The surface we are looking at belongs to the ribosomal silencing factor RsfS from Bacteroidota. It takes in a stretch of beta strands with neighbouring helices and loops, and it mixes aromatic, aliphatic and polar side chains. Our binder is a nanobody of 120 residues.

Here is the target: MTKQVIPSTAKLRTIIVEALLDKKGCEVITLDLKKLNERPTDYFIIAHGESTTQVKALADNVEKEAVENGMKPLHVEGVKNSEWIIMDFADVMVHIFHREKRDFYQLEELWNDAKVAEHSDKPKKVKK

And here is the starting nanobody: QVQLVETGGGLVQAGGSLRLSCAASGNISTLDIMGWFRQAPGKQRELVAAISSGENPNYADSVKGRFTISRDNTKGSVYLQMNSLKPEDTAVYYCAAMSLLGGESEFSYWGRGTQVTVSS

The predicted pose of the binder on its target:
């Protein structure tokens, strides 16, 4: 048995948010989905980058910091194009978009009855 | 593993209505997002409306107030009620779906499309 300490979901969410902010992730939010009936997981963490290079760097840093704290993502998708990267940590699902794809899908509106926590110091955005 | 089939397209006069239906078959319990895209000749395919498994919809600005998306999670069906149709709504309409769990980052399942033509 390894001495690996498995972080709580709350600790994992903090690690992920801080990793996104460290690489200047934009509009970092957490959706708490736990009270919703038809949910894909317990939490979404959503952010965007201004280029595909930044999107990949955000995902790389999330993975690095999570692994350093004992948690490896179960699945990572979308890295080839880096326009929408999904990182599945079981109870937490991370969505890292290129800005244009975030505006296109408006993923957070599809779960708009979830509780939202905002984490970023970001430039002002045009209202939807 | 998932197949989508659209029905309900056709020719309609401006100001008229159409209702599109999409039936999903296969492993439908994992479809977290379903939606409708459209593509007019010579244009890029665009999202028209999407709806989560929690039945929260989202719409393109060009169709807000005129189109209504809904889904039946039990049947795996998604619907698009299109009212106050305009000639610029003329396009092939595609049903699409994705499973967020299972590693897909984009809409992976697509129907063959149904033509909607709005005459002036």
């Amino acid at each position: 048995m390894t001495k690996q300490v498995i972080p709580s979901t709350a600790k994992l969410r903090t690690i992920i948010v801080e990793a996104l902010l460290d690489k200047k992730g934009c509009e970092v939010i957490t959706l708490d989905l736990k009270k919703l009936n038809e949910r894909p997981t317990d939490y979404f963490i959503i952010a965007h980058g201004e280029s595909t290079t930044q999107v990949k760097a955000l995902a790389d840093n999330v993975e690095k910091e999570a692994v350093e704290n004992g948690m490896k993502p179960l699945h990572v998708e979308g890295v080839k194009n880096s326009e929408w990267i999904i990182m599945d940590f079981a109870d937490v699902m991370v969505h890292i978009f290129h800005r244009e794809k975030r505006d296109f899908y408006q993923l957070e509106e599809l779960w708009n009855d979830a509780k939202v926590a905002e984490h970023s110091d970001k430039p002002k955005k045009v209202k939807k | 593993q998932v197949q989508l089939v659209e029905t309900g397209g056709g020719l309609v006069q401006a100001g008229g209505s159409l209702r599109l239906s999409c039936a999903a078959s296969g492993n439908i319990s994992t479809l977290d997002i379903m939606g409708w895209f459209r593509q007019a000749p010579g244009k890029q395919r665009e999202l028209v409306a999407a709806i989560s498994s929690g039945e929260n919809p989202n719409y393109a600005d060009s169709v807000k107030g005129r189109f209504t998306i809904s889904r039946d999670n039990t049947k795996g069906s998604v619907y698009l009620q299109m009212n106050s149709l305009k000639p610029e709504d003329t396009a092939v309409y595609y049903c699409a779906a994705m499973s967020l769990l299972g590693g897909e980052s984009e809409f992976s399942y697509w129907g063959r499309g149904t033509q909607v033509t709005v005459s002036s």

Numbering runs sequentially along each chain, with no antibody scheme. Every structure and every verdict on binding is a prediction, untested by experiment. We compare each candidate with the incumbent, the best design so far, and an edit carries forward only when its candidate takes over.

## Candidate 1: S52R

In the S52R variant, the binder's predicted hold on the target is weaker. This CDR2 edit trades a small serine for a long, positive arginine, but neither design can be placed reliably on the target, so contacts offer no explanation.

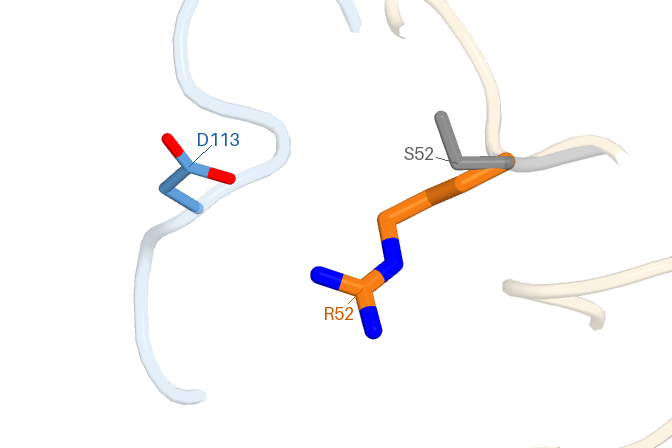
S52R near target D113, with the old binder laid onto the new pose, the old side chain gray, the new one orange and target residues blue. Only one of the repeated predictions is pictured each time, with dashes for its possible hydrogen bonds; the description keeps to bonds found in a majority of the models.

## Candidate 2: S105P

After S105P, in CDR3, the modelled interface is plausibly far more stable. Where the starting design has no dependable placement, we now see the proline resting against target E77, G78, W84 and I86. Its ring may both stiffen the loop and supply a compact nonpolar surface. This becomes the incumbent.

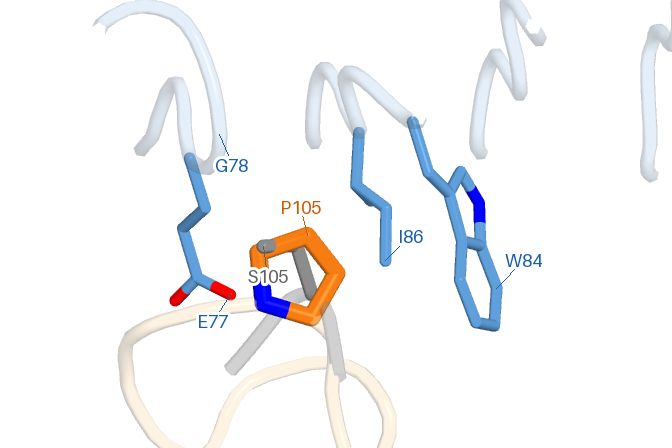
S105P with target E77, G78, W84 and I86.

## Candidate 3: N58P

N58P is predicted to weaken binding. The CDR2 asparagine lies against target Q106 and L110, whereas proline meets E109 and L110. Binder S53 even gains hydrogen bonds to target W111 and the E38 backbone. The contacts don't explain the loss; perhaps proline strains the backbone here.

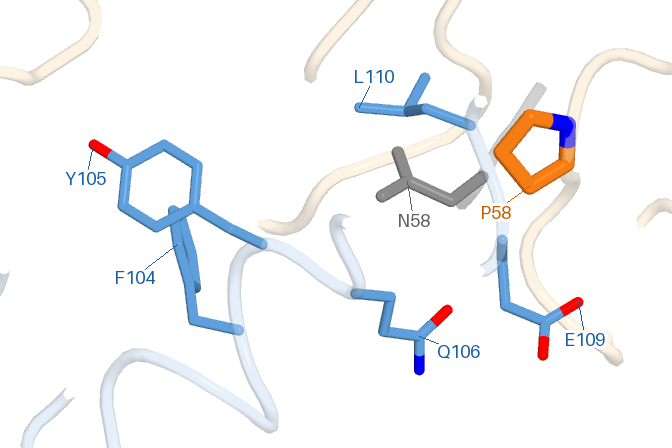
N58P with target Q106, E109 and L110.

## Candidate 4: I33P

For I33P, the computed consequence for complex formation is a large loss. This CDR1 isoleucine nestles against target L110 and W111, and with proline the binder has no reliable placement. Losing that hydrophobic contact, distorting the loop, or both could be responsible.

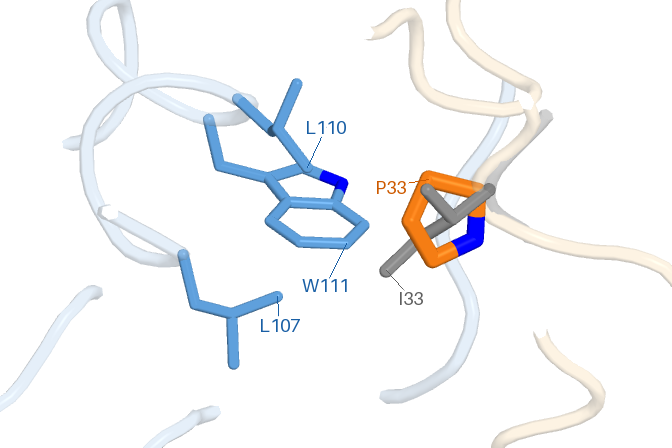
I33P with target L107, L110 and W111.

## Candidate 5: S52D

With S52D, the binder's expected hold is far weaker. In the incumbent, S52 sits against target L110 and W111 and hydrogen-bonds to the L110 backbone. Aspartate leaves the docking uncertain, probably because a charge is costly to bury beside those hydrophobic residues.

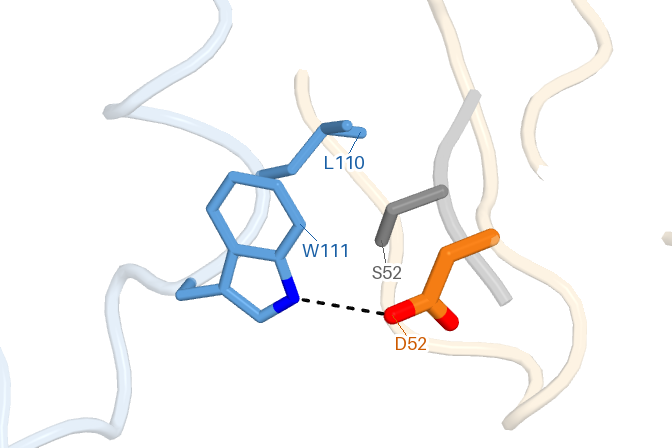
S52D with target L110 and W111.

## Candidate 6: P105L

The predicted interface after P105L is plausibly much less stable. Leucine meets the same target residues as proline: E77, G78, W84 and I86. So the partners alone cannot explain the drop, which hints that proline's shape or its restraint on CDR3 matters.

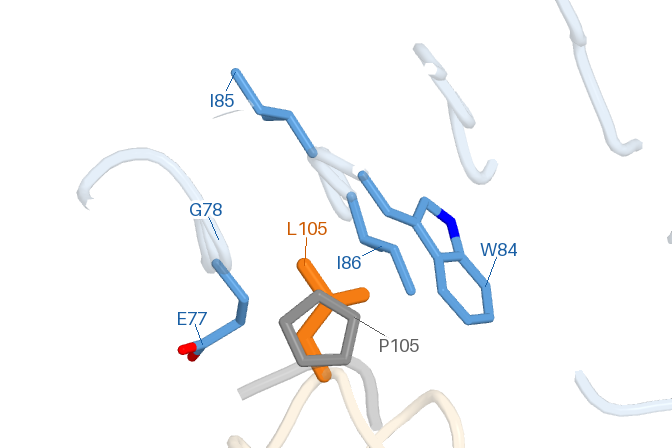
P105L with target E77, G78, W84 and I86.

## Candidate 7: I51H

I51H greatly weakens predicted binding. The CDR2 isoleucine only grazes target L110, and histidine makes no consistent contact. But look next door: binder S52 loses its hydrogen bond to the target backbone. I51 may help by holding the loop in shape.

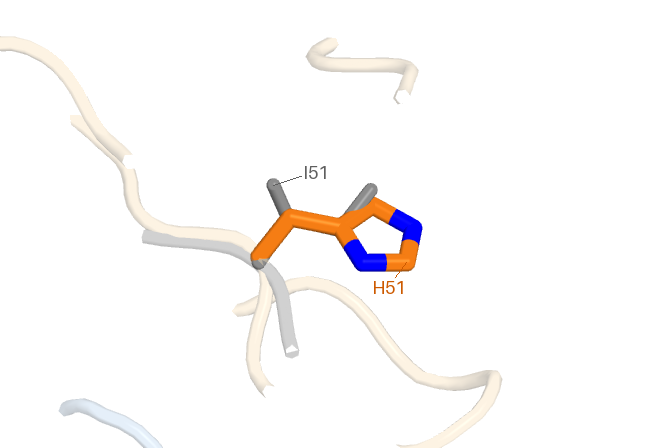
I51H, with the old binder laid onto the new pose and no target residue close enough to draw.

## Candidate 8: G54A

G54A brings a large predicted gain in complex formation. In CDR2, glycine just brushes target E38, while alanine lightly touches L36, E38, L110 and W111. Binder N56 also gains a hydrogen bond to target N112. The added methyl may fill a small gap and steady the loop. Our incumbent now carries S105P and G54A.

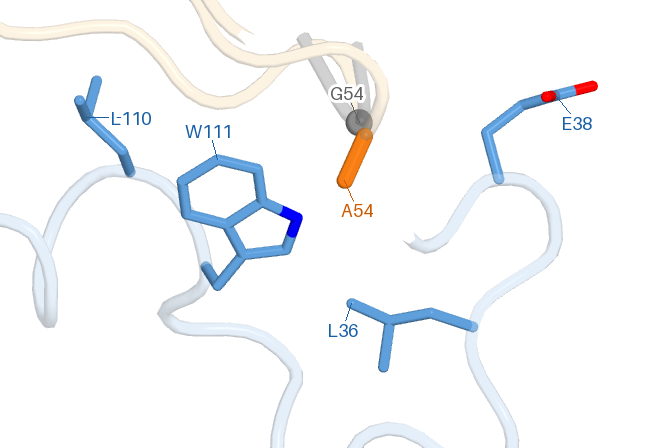
G54A with target L36, E38, L110 and W111.

## Candidate 9: P57I

In the P57I variant, the modelled hold is far weaker. Both residues merely skim target E109 and L110, so the contacts leave this unexplained. CDR2 may depend on the backbone geometry that proline imposes here.

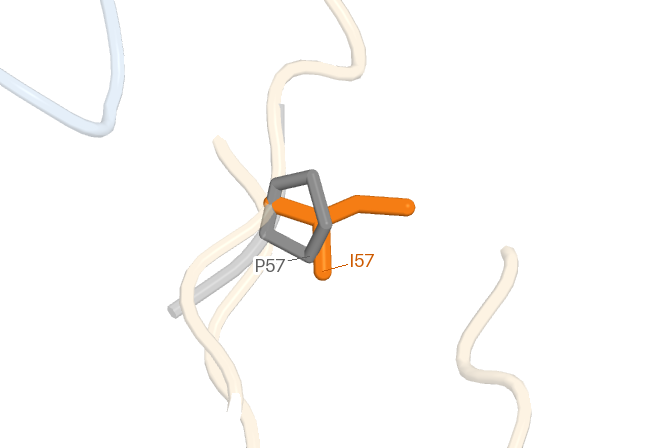
P57I, with no target residue close enough to draw.

## Candidate 10: I51L

After I51L, the computed interface is plausibly far less stable. The glancing contact with target L110 no longer persists, and binder N56 loses its hydrogen bond to target N112. Leucine is hydrophobic too, yet like histidine it costs CDR2 a hydrogen bond, suggesting that isoleucine's particular shape supports the loop.

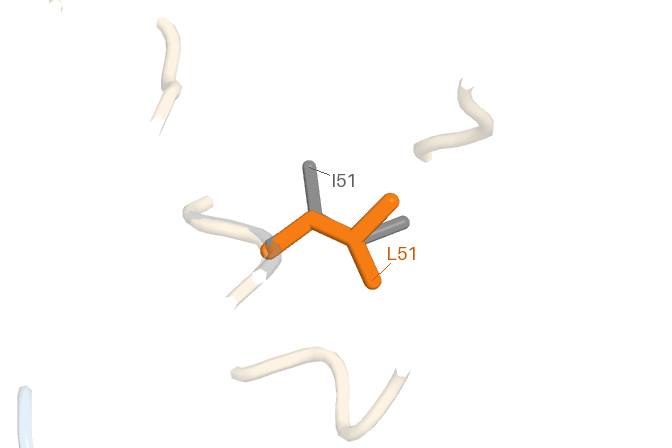
I51L, with the old binder laid onto the new pose and no target residue within drawing range.

## Candidate 11: D32I

D32I is expected to weaken binding sharply. The CDR1 aspartate leans on target W111, and with isoleucine no trustworthy arrangement emerges. A hydrophobic neighbour might seem to suit tryptophan, but aspartate's small size or polarity may be what this loop needs.

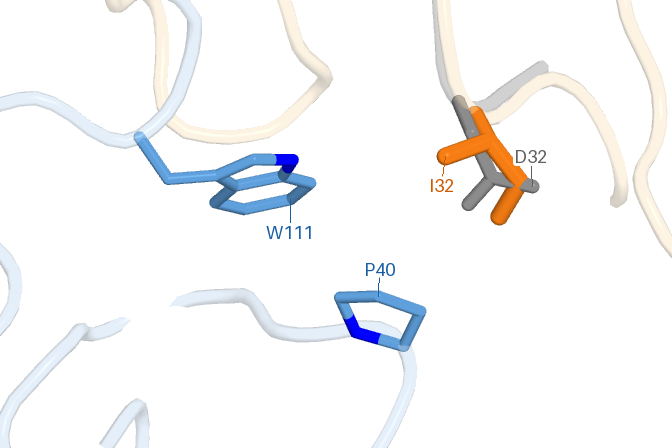
D32I with target P40 and W111.

## Candidate 12: S52E

For S52E, the predicted effect on complex formation is a heavy loss. Serine's hydrogen bond to the target L110 backbone and its fit against W111 give way to an uncertain placement. Arginine, aspartate and glutamate all fare worse here, consistent with a need for something small and neutral.

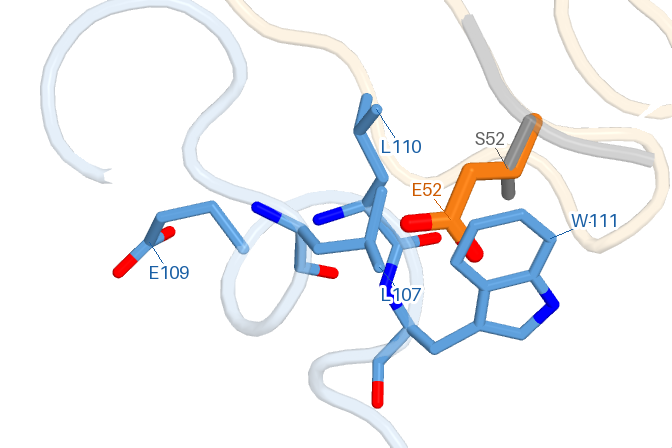
S52E laid onto the earlier design's pose, with target L107, E109, L110 and W111.

## Candidate 13: D32Y

With D32Y, the binder's computed hold is much weaker. Tyrosine keeps the contact with target W111 and adds R39 and P40. Meanwhile, binder L100 in CDR3 comes away from target P40, F44 and I86. The bulky ring seems to win local contacts at the expense of more valuable ones.

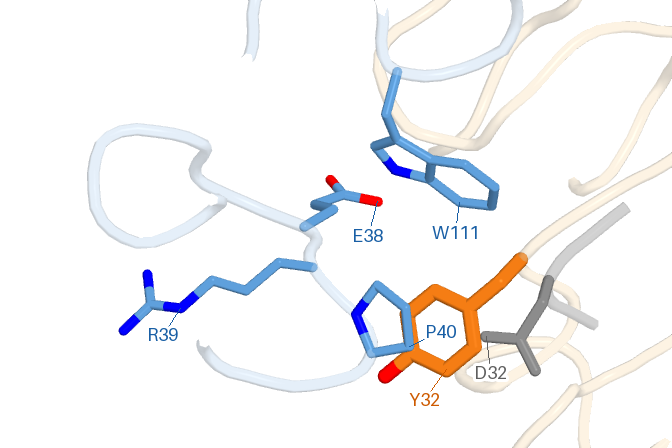
D32Y with target E38, R39, P40 and W111.

## Candidate 14: P105I

The modelled interface after P105I is plausibly far less stable. Proline's seat on target E77, G78, W84 and I86 gives way to no convincing docking at all. With serine, leucine and isoleucine all behind proline, the ring itself looks important.

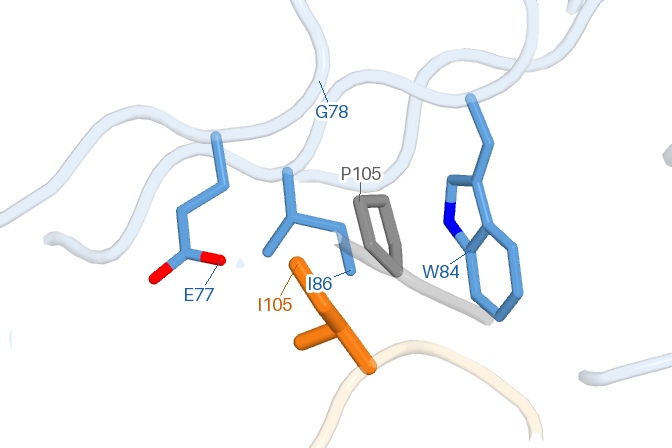
P105I with target E77, G78, W84 and I86.

## Candidate 15: L100I

L100I weakens predicted binding by a wide margin. This CDR3 leucine reaches into a largely hydrophobic pocket of target P40, F44, W84, I86, M93 and H95. Isoleucine retains only I86, and binder N56 stops packing against target N112. Branching closer to the backbone probably fits the pocket poorly.

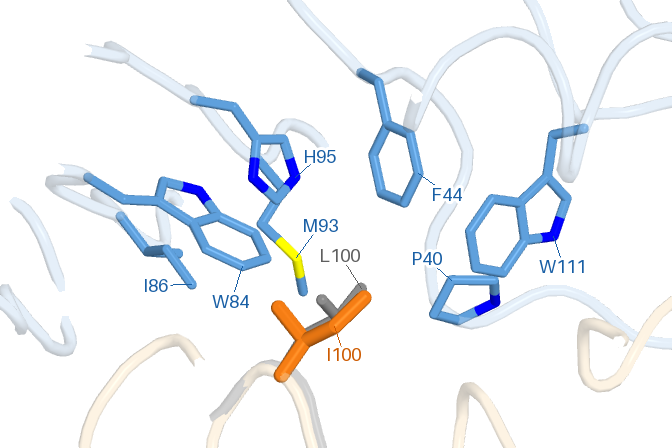
L100I with target P40, F44, W84, I86, M93 and H95.

## Candidate 16: L100F

L100F yields a computed gain in complex formation. Phenylalanine keeps all of leucine's partners and adds target L107 and W111, so its broad ring likely fills the pocket better. Elsewhere, binder M98 meets target Y105, and binder E104 touches and hydrogen-bonds to target N81, although binder N56 loses its packing against target N112. L100F joins the incumbent.

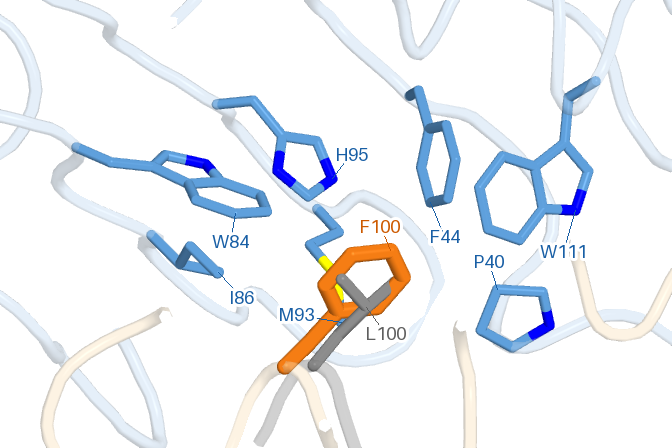
L100F with target P40, F44, W84, I86, M93, H95 and W111.

## Candidate 17: G103S

In the G103S variant, the predicted hold is essentially unchanged. Either residue at this CDR3 position only grazes target E77. The backbone of binder G102 gains a hydrogen bond to that glutamate, perhaps one that merely replaces a bond to water. The incumbent stays, and keeps its glycine.

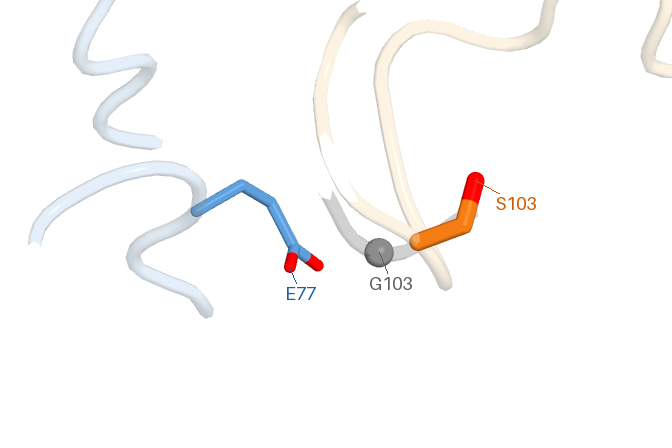
G103S with target E77.

## What this target wants

The best design overall carries G54A, L100F and S105P. It is predicted to bind far better than the start, with a confidently modelled interface.

Here is its sequence: QVQLVETGGGLVQAGGSLRLSCAASGNISTLDIMGWFRQAPGKQRELVAAISSAENPNYADSVKGRFTISRDNTKGSVYLQMNSLKPEDTAVYYCAAMSFLGGEPEFSYWGRGTQVTVSS

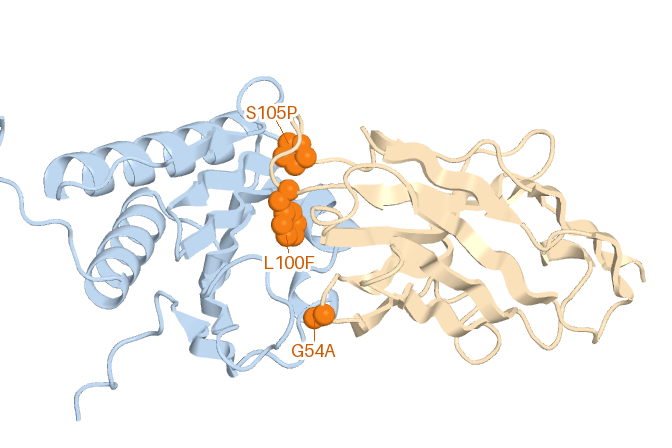
The whole final complex, with the target pale blue, the binder pale orange and the side chains that differ from the start as orange spheres.

So what do the predictions favor? In CDR3, they favor phenylalanine at 100, filling the pocket around target F44, W84 and I86, and proline at 105, against target W84 and its neighbours. Around these, binder M98, L101 and F107 add packing, and binder E104 hydrogen-bonds to target N81. Framework residues F37 and L47 cover target F104. These supporting roles come from the modelled structure alone, since no edit tests them.

Around target L110 and W111, the predictions favor a close fit from the binder: hydrophobic isoleucine at 33, small neutral serine at 52, and alanine over glycine at 54. Binder S52 and N56 both hydrogen-bond to the target L110 backbone, and N56 also bonds to target N112 and D113.

They also favor keeping binder D32, I51, P57 and N58, even where direct contact is slight. They argue against charge at 52, proline at 33 or 58, and giving up proline at 57 or 105. And they caution us against treating leucine and isoleucine as interchangeable: at both 51 and 100, that small change of shape carries a large predicted cost.